A small binder has to hold a mixed surface at this site: a strand edge offering backbone hydrogen bonds, hydrophobic side chains that are costly to leave in water, and charged groups that are costly to bury without a partner. The target is a bacterial Pleckstrin homology domain-containing protein from Flavobacterium.

Target sequence: MRSVYEITVTKKGIKRKTLTSSKEEFIPYSSVLKVQTERIQGSYSDAGQITTGYFESTVFLENGTELLISPDHFENYHEIIVAIRSNVTN

Starting minibinder, 76 residues: DEVLVTARDEAGSTARVTVNGKTLELPAKRNFAREIEDFLRKHSSRSDLEAFAKGQPPWHRRTVLAYADELLALAQ

Modelled complex:
């Protein structure tokens, strides 16, 4: 069963609230190994464009866990990733 | 400290799709309605709808496939 999250990006790190258990965790930027983004290609038919495609990101953490951030579940995906990258990038 | 962005998972949301004066509610992000309405105004074949679903991330792909018959009926 998939967990449902609220993500809050702050100046000091990423807060993740698990909505089904009301647990919160804080992920300091120092614990982020990398942010990997994948592009999923769009498609066309004879009638025109079918989809434009989308991007999906994974935040890799020092403890071996991952945080998946997908436009599937977050309308403001781009804002989330921009904020994270601007505070993780060296 | 200072909050830059807040995002809540849209699971449990419904989108209201209206095409040709007909309305269908789907388990999807609310802003998905516009994307599928735009698609259905240009495309009406099952093969194009299946390609549309395949181009969606997993939750929305499952929704489009589960409601495919109803969605095609809107396009008629």

All structures and binding effects here are model predictions, and experiments might show something different. Every mutation is in the binder. Each mutant is built on and compared with the current lead, initially the starting design.

## Positions 8 and 59

Is p.Arg8Lys/p.Trp59Val predicted to damage binding to the target? It is; binding suffers. Binder Arg8, on the first strand, forms a salt bridge with target Glu6 and touches target Leu19. Binder Trp59, in the third helix, lies against target Asp72 and His73. Lysine keeps the charge, while valine gives up a broad ring. The mutant cannot be placed reliably on the target, and either mutation could be responsible.

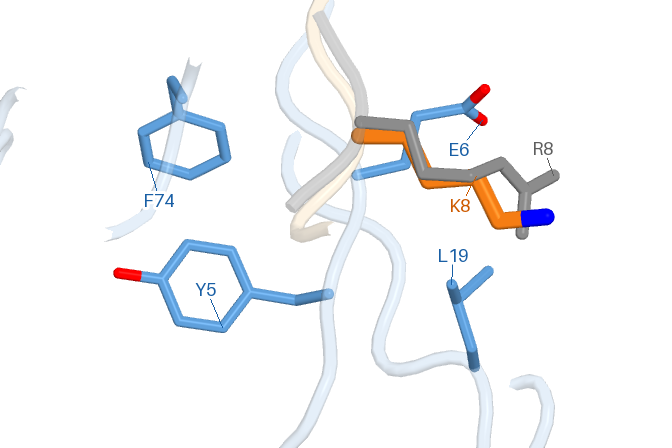
p.Arg8Lys is shown near target Glu6 and Leu19, with the old side chain gray, the new one orange and target residues blue. Dashes in these pictures mark polar contacts in a single prediction; some don't hold up in repeat predictions, and the text doesn't count them.

## Positions 6 and 9

Might the p.Thr6Lys/p.Asp9Ala mutant be expected to bind more poorly? Yes, much poorer binding is expected. Binder Thr6, on the strand, touches target Glu6. Binder Asp9, in the following loop, makes a salt bridge with target Arg2 and a hydrogen bond to target His73. Alanine can supply neither, a plausible cost, but the mutant's placement is uncertain and Lys6 may contribute.

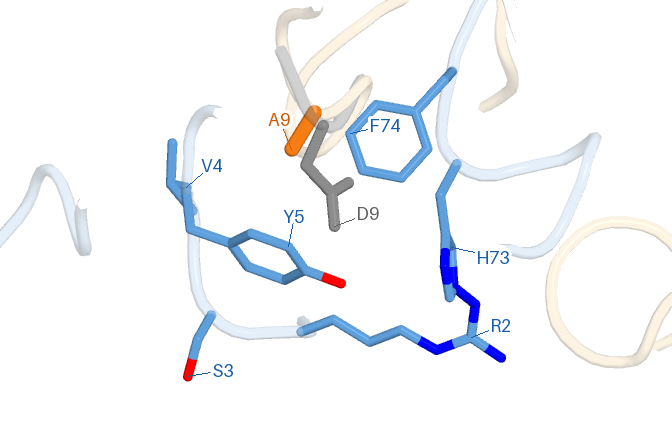
p.Asp9Ala is shown with target Arg2, Val4, Tyr5 and His73.

## Position 43

Does the model have the binder binding better with p.His43Tyr? Yes, better. In its loop, binder His43 touches target Ala47 and Gly48 and hydrogen-bonds to the backbone of target Gln49. Tyr43 gives up that bond and rests against target Ala47 and Ile50, while the backbone of binder Ala51 gains a hydrogen bond to target Ser43. The larger ring probably covers this nonpolar patch better. This mutant becomes the current lead.

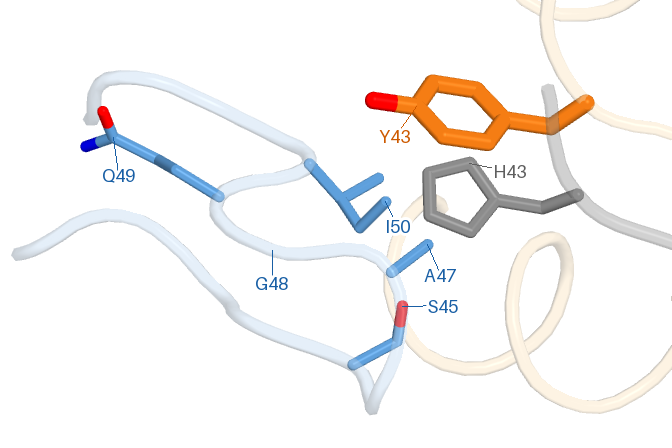
p.His43Tyr is shown with target Ala47, Gly48, Gln49 and Ile50.

## Position 52

Is the p.Phe52Thr mutant predicted to bind worse than the current lead? Yes, far worse. Binder Phe52, in the second helix, leans on target Ile50 and Thr51. With threonine, the model finds no dependable binding arrangement. Since this mutation stands alone, the position clearly matters to the prediction; a short, polar side chain probably cannot replace the ring's hydrophobic surface.

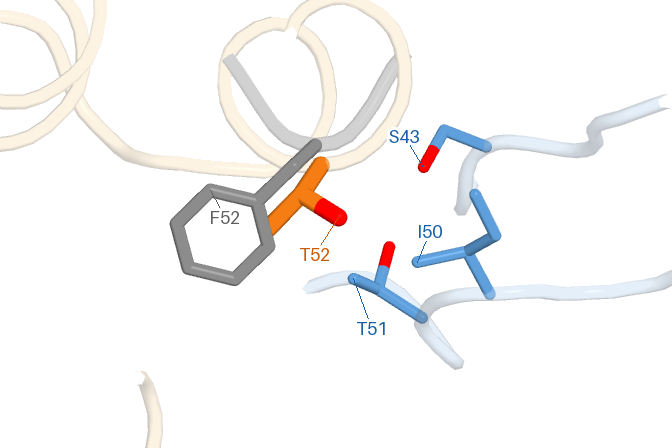
p.Phe52Thr is shown with target Ser43, Ile50 and Thr51.

## Positions 29 and 55

Does p.Lys29Ala/p.Gly55Met damage predicted binding? It does, severely. Binder Lys29, in a loop, hydrogen-bonds to the backbone of target Pro71 and touches target Asp72. Binder Gly55, in the second helix, only grazes target Ser43, Thr51 and Tyr54. Alanine removes reach at one site and methionine may crowd the other, but without a trustworthy complex both explanations remain guesses.

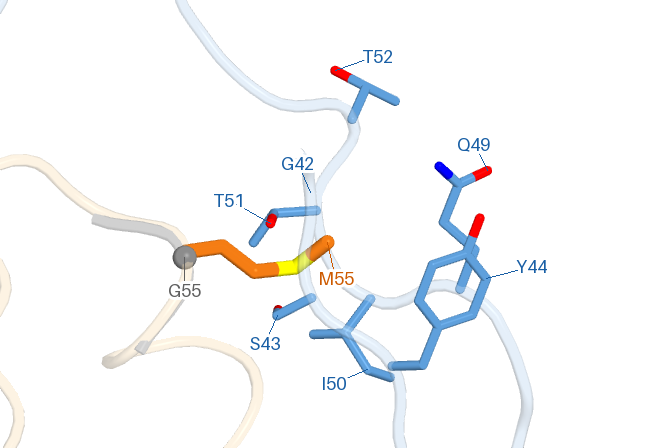
p.Gly55Met, laid onto the earlier design's pose, is shown with target Ser43, Ile50 and Thr51.

## Positions 2 and 30

Would the p.Glu2Ile/p.Arg30Gly mutant be expected to bind more poorly? No; it should bind better. Near the binder's N-terminus, Ile2 keeps the backbone hydrogen bond that Glu2 makes with target Lys11 and adds contact with that residue, plausibly along its hydrocarbon stem. In the first helix, binder Gly30 preserves Arg30's backbone bond to target Glu75. Binder Asp1 and His60 also gain hydrogen bonds, to the backbones of target Lys12 and Asp72 respectively. Neither mutation earns the credit alone, and both carry forward.

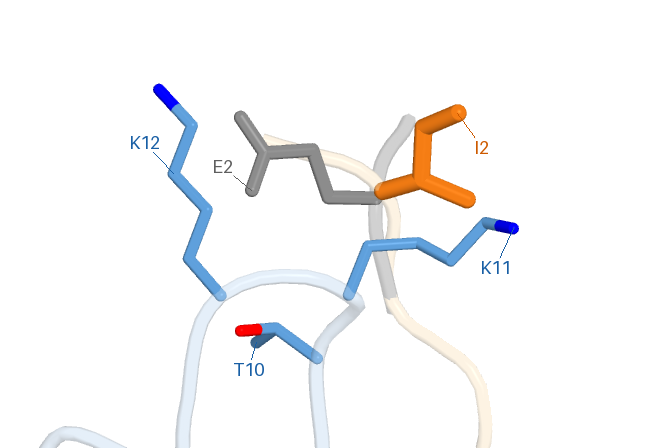
p.Glu2Ile is shown with target Thr10, Lys11 and Lys12.

## Positions 3, 8 and 52

Is binding predicted to improve with p.Val3Leu/p.Arg8Leu/p.Phe52Asn? No, it is far worse. In the current lead, binder Val3 touches target Thr8, Arg8 touches target Leu19, and Phe52 covers target Ile50 and Thr51. The mutant's position on the target is unresolved. Putting small, polar asparagine at 52 echoes the threonine result and might suffice, so little can be concluded about the leucines.

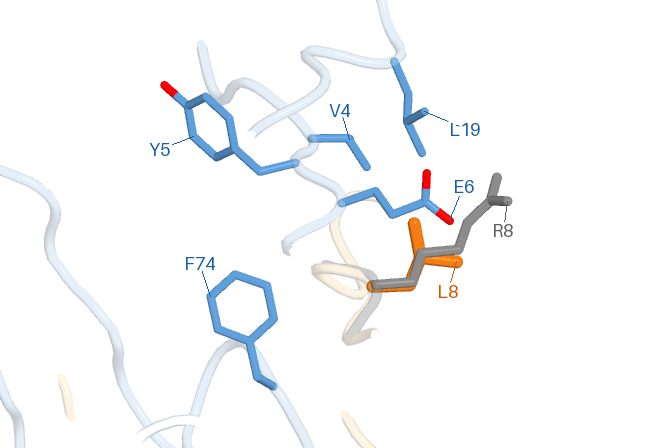
p.Arg8Leu is shown with target Glu6 and Leu19.

## Positions 10, 29 and 60

Is the p.Glu10Ala/p.Lys29Met/p.His60Lys mutant worse than the current lead in predicted binding? No, it's better. Binder Glu10, in a loop, sits close to the like charge of target Glu75. Ala10 removes that pairing and keeps the backbone bond to target His73. Binder Met29 loses lysine's hydrogen bond to target Pro71 but lies along target Asp72, His73, Phe74 and Glu75. In the third helix, binder Lys60 bonds to the Pro71 backbone instead, keeping some of histidine's hold on Asp72.

Some contacts disappear elsewhere, including the hydrogen bond from binder Asp9 to target His73. Less repulsion and broader nonpolar contact may outweigh these losses, though the contributions cannot be separated. All three mutations join the current lead.

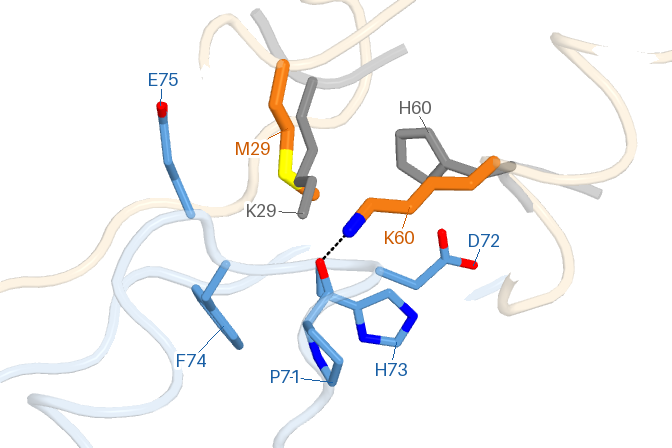
p.Lys29Met and p.His60Lys are shown with target Pro71, Asp72, His73, Phe74 and Glu75.

## Positions 4 and 57

Does the model suggest that p.Leu4Val/p.Pro57Phe damages binding? It does; binding suffers badly. Binder Leu4 pairs its backbone with target Val9 and also touches target Thr10, Lys11 and Ala83. Binder Pro57, in a loop, meets target Tyr54 and Asp72. No reliable complex emerges. Valine may reach too little of the surface, or phenylalanine may disturb a loop shaped by proline.

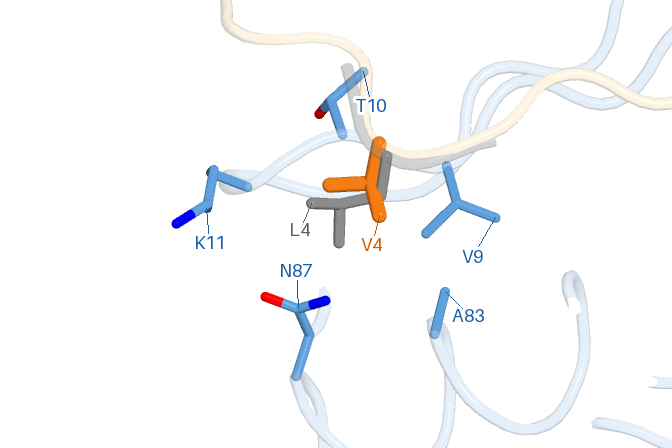
p.Leu4Val is shown with target Val9, Thr10, Lys11 and Ala83.

## Positions 7, 39 and 51

Might p.Ala7Leu/p.Phe39Trp/p.Ala51Leu be expected to weaken binding? Yes, considerably. Binder Ala7 pairs with the backbone of target Ile7 and sits against target Phe74 and Ile80. Binder Phe39, in the first helix, and Ala51, in the second, both touch target Ile50. Every mutation adds bulk where contact already exists, so crowding is plausible, although the mutant is too uncertainly placed to locate a clash.

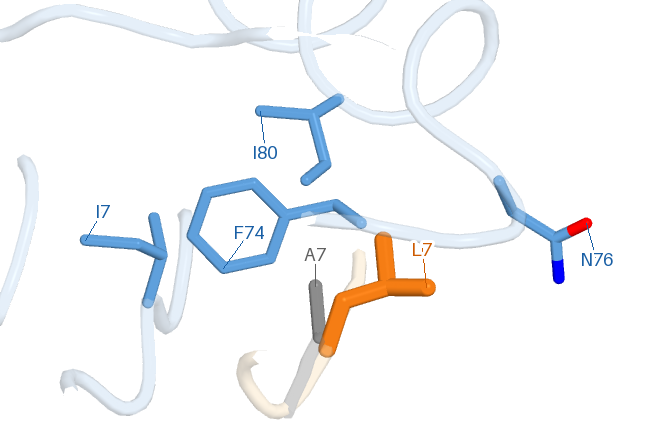
p.Ala7Leu is shown with target Ile7, Phe74 and Ile80.

## Positions 7, 29 and 55

Should the binder bind better with p.Ala7Ile/p.Met29Arg/p.Gly55Ile, according to the model? No, far worse. Isoleucine adds branched bulk both at binder Ala7, beside target Phe74 and Ile80, and at binder Gly55, which skims target Ser43. Arginine puts a charge where binder Met29 meets target residues Asp72 to Glu75. No convincing arrangement results. Enlarging 7 or 55 again accompanies a loss, but never in isolation.

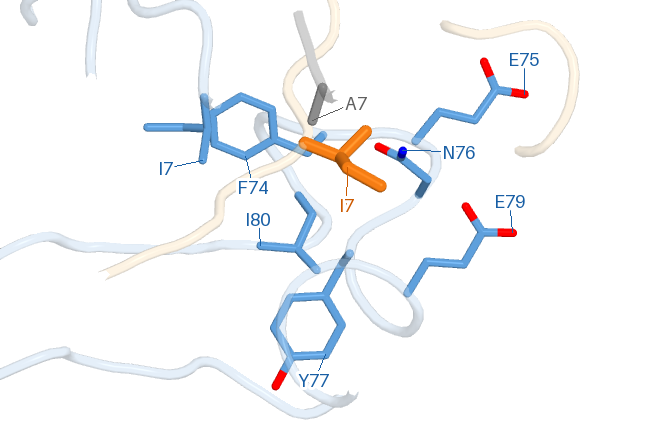
p.Ala7Ile, laid onto the earlier design's pose, is shown with target Ile7, Phe74 and Ile80.

## Positions 39 and 43

Is the p.Phe39Leu/p.Tyr43Phe mutant computed to bind worse than the current lead? Yes, much worse. Binder Leu39 only brushes target Ile50, which Phe39 contacts fully. Binder Phe43 keeps tyrosine's contacts with target Ala47 and Ile50. Thinner cover over Ile50 is the visible difference and a possible cause, but a role for the missing tyrosine hydroxyl cannot be excluded.

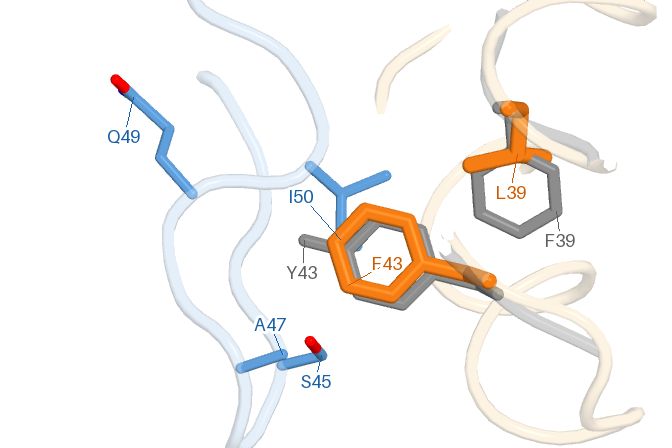
p.Tyr43Phe and p.Phe39Leu are shown with target Ala47 and Ile50.

## Positions 43 and 55

Is p.Tyr43Trp/p.Gly55Ser predicted to harm binding? It is; binding drops sharply. Binder Trp43 keeps target Ala47 and Ile50 and also reaches target Ser45. Binder Ser55 touches target Gly42 and hydrogen-bonds to target Ser43. Yet binder Met29 loses target Phe74, binder Asp48 loses its hydrogen bond to target Ser45, and binder Ala51 leaves target Ile50. The larger side chains may win local contacts by displacing the wider interface.

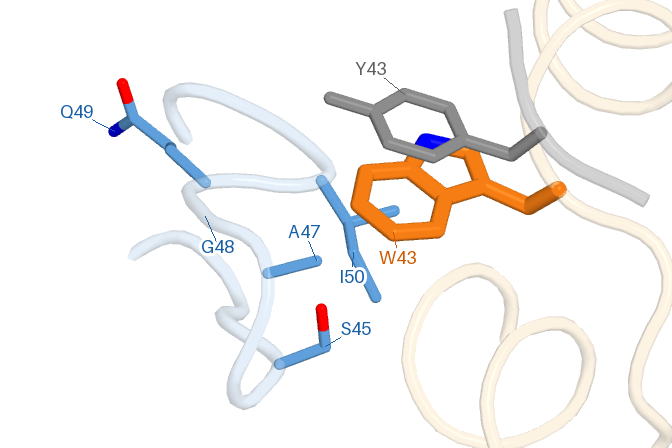
p.Tyr43Trp is shown with target Ser45, Ala47 and Ile50.

## Position 52 with leucine

Might the p.Phe52Leu mutant be expected to bind more poorly? Yes, far poorer binding is expected. Binder Leu52 still touches target Ile50 but no longer reaches target Thr51. Binder Met29 also loses target His73 and Phe74, and the bond between binder Asp48 and target Ser45 disappears. Hydrophobicity alone seems insufficient: phenylalanine's size and flat shape may help seat the whole binder.

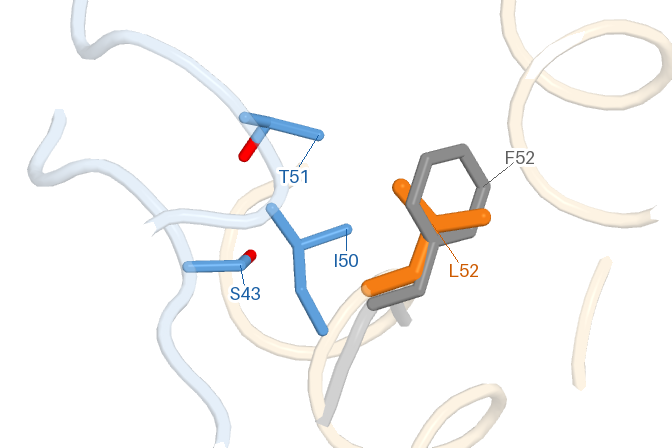
p.Phe52Leu is shown with target Ile50 and Thr51, with the old binder laid onto the new pose.

## Positions 4, 48 and 52

Does predicted binding get better with p.Leu4Ile/p.Asp48Pro/p.Phe52His? No, it gets much worse. Isoleucine shifts the branch point of binder Leu4, beside target Val9 and Ala83. Proline removes the side chain with which binder Asp48 bonds to target Ser45 and may strain the second helix. Histidine puts a smaller, more polar ring at binder 52, next to target Ile50. The model cannot settle on a complex, and any of these could contribute.

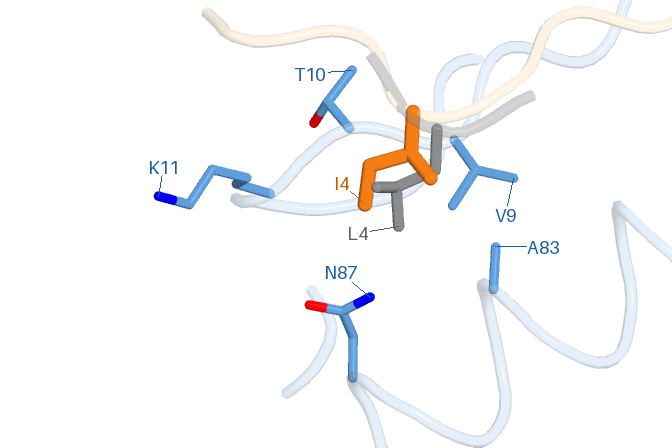
p.Leu4Ile is shown with target Val9, Thr10, Lys11 and Ala83.

## Positions 3, 31 and 39

Is the p.Val3Met/p.Asn31Pro/p.Phe39Tyr mutant a worse predicted binder than the current lead? Yes, by a wide margin. Binder Asn31, in the first helix, makes a backbone hydrogen bond to target Glu75, and proline has no amide hydrogen to donate. Methionine lengthens binder Val3 beside target Thr8, while tyrosine adds a hydroxyl to binder Phe39 near target Ile50. The proline is a reasonable suspect, but no dependable structure supports that inference.

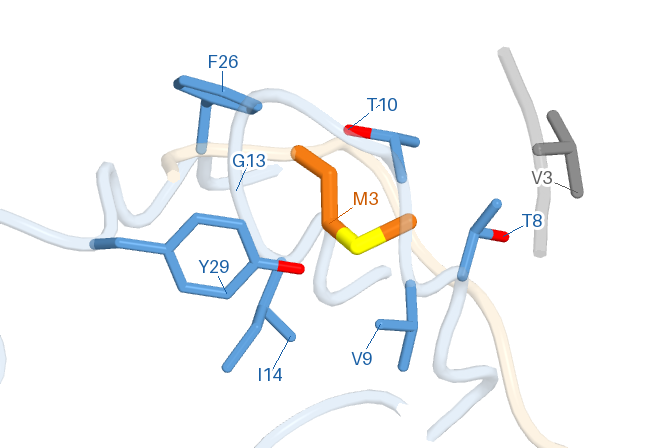
p.Val3Met, laid onto the earlier design's pose, is shown with target Thr8, Val9 and Thr10.

## Position 29

Does p.Met29Asp damage modelled binding to the target? It does; binding suffers. Binder Asp29 loses methionine's contacts with target Asp72, His73 and Phe74. It keeps only target Glu75, bringing negative charges together. This isolated mutation suggests that a short acid suits the site poorly, probably through both lost reach and repulsion.

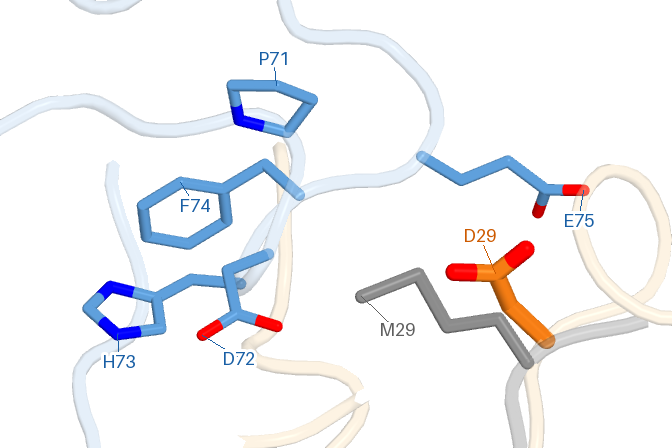
p.Met29Asp is shown with target Asp72, His73, Phe74 and Glu75.

## Positions 9 and 52

Would the p.Asp9Glu/p.Phe52Tyr mutant be expected to bind more poorly? Yes, markedly so. Glutamate extends the acid that binder Asp9 offers to target Arg2, and tyrosine adds a hydroxyl to binder Phe52 beside target Ile50 and Thr51. Both mutations look conservative, yet the mutant cannot be positioned with confidence. Either site may demand exact geometry, and the contacts do not reveal which.

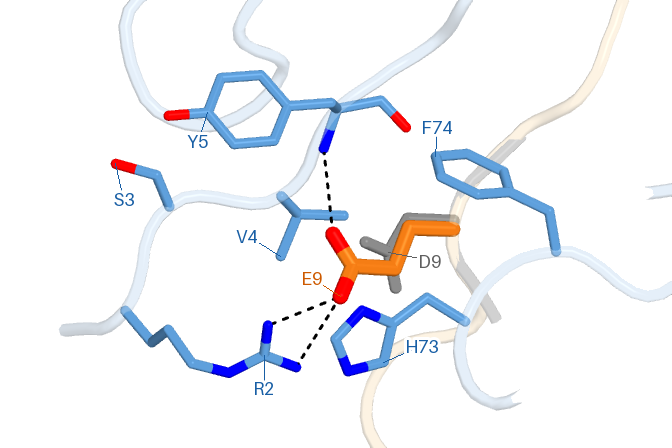
p.Asp9Glu is shown with target Arg2, Val4 and Tyr5.

## What the predictions favor

The best design overall carries p.Glu2Ile/p.Glu10Ala/p.Lys29Met/p.Arg30Gly/p.His43Tyr/p.His60Lys. It is predicted to bind far better than the start, with a confidently modelled interface.

Final sequence: DIVLVTARDAAGSTARVTVNGKTLELPAMGNFAREIEDFLRKYSSRSDLEAFAKGQPPWKRRTVLAYADELLALAQ

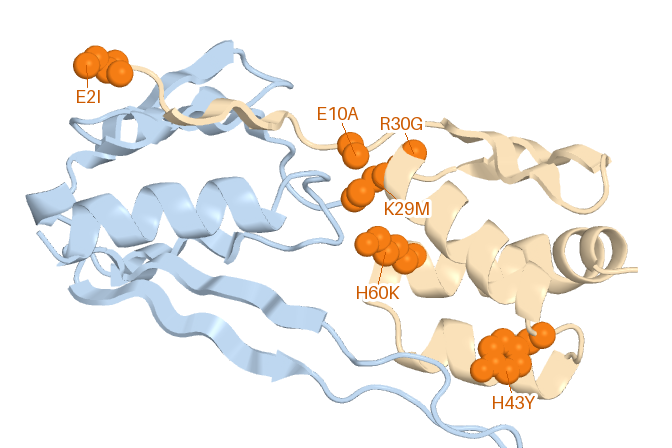
The final complex shows the target in pale blue, the binder in pale orange and side chains that differ from the start as orange spheres.

The predictions favor a binder whose N-terminal segment pairs with the backbone of target Tyr5, Ile7, Val9 and Lys11. Binder Ile2, Leu4, Val5 and a small Ala7 supply nonpolar contact, while binder Arg8 and Asp9 match target Glu6 and Arg2. Mutations along this segment always come in combination, so the individual preferences are tentative.

Around target Ile50, the predictions favor aromatic cover from binder Phe39, Tyr43 and Phe52. The evidence is firmest for tyrosine over histidine at 43 and for phenylalanine over threonine or leucine at 52. Along target Pro71 to Glu75, they favor a long, neutral Met29, an uncharged Ala10 and a hydrogen-bonding Lys60 on the binder, with Pro57 and Trp59 retained beside target Asp72.

Avoiding acids near target Glu75 and keeping binder Phe52 are the clearest lessons from these models. Less certainly, they discourage extra bulk at binder 7, 51 and 55, and proline at binder 31 or 48.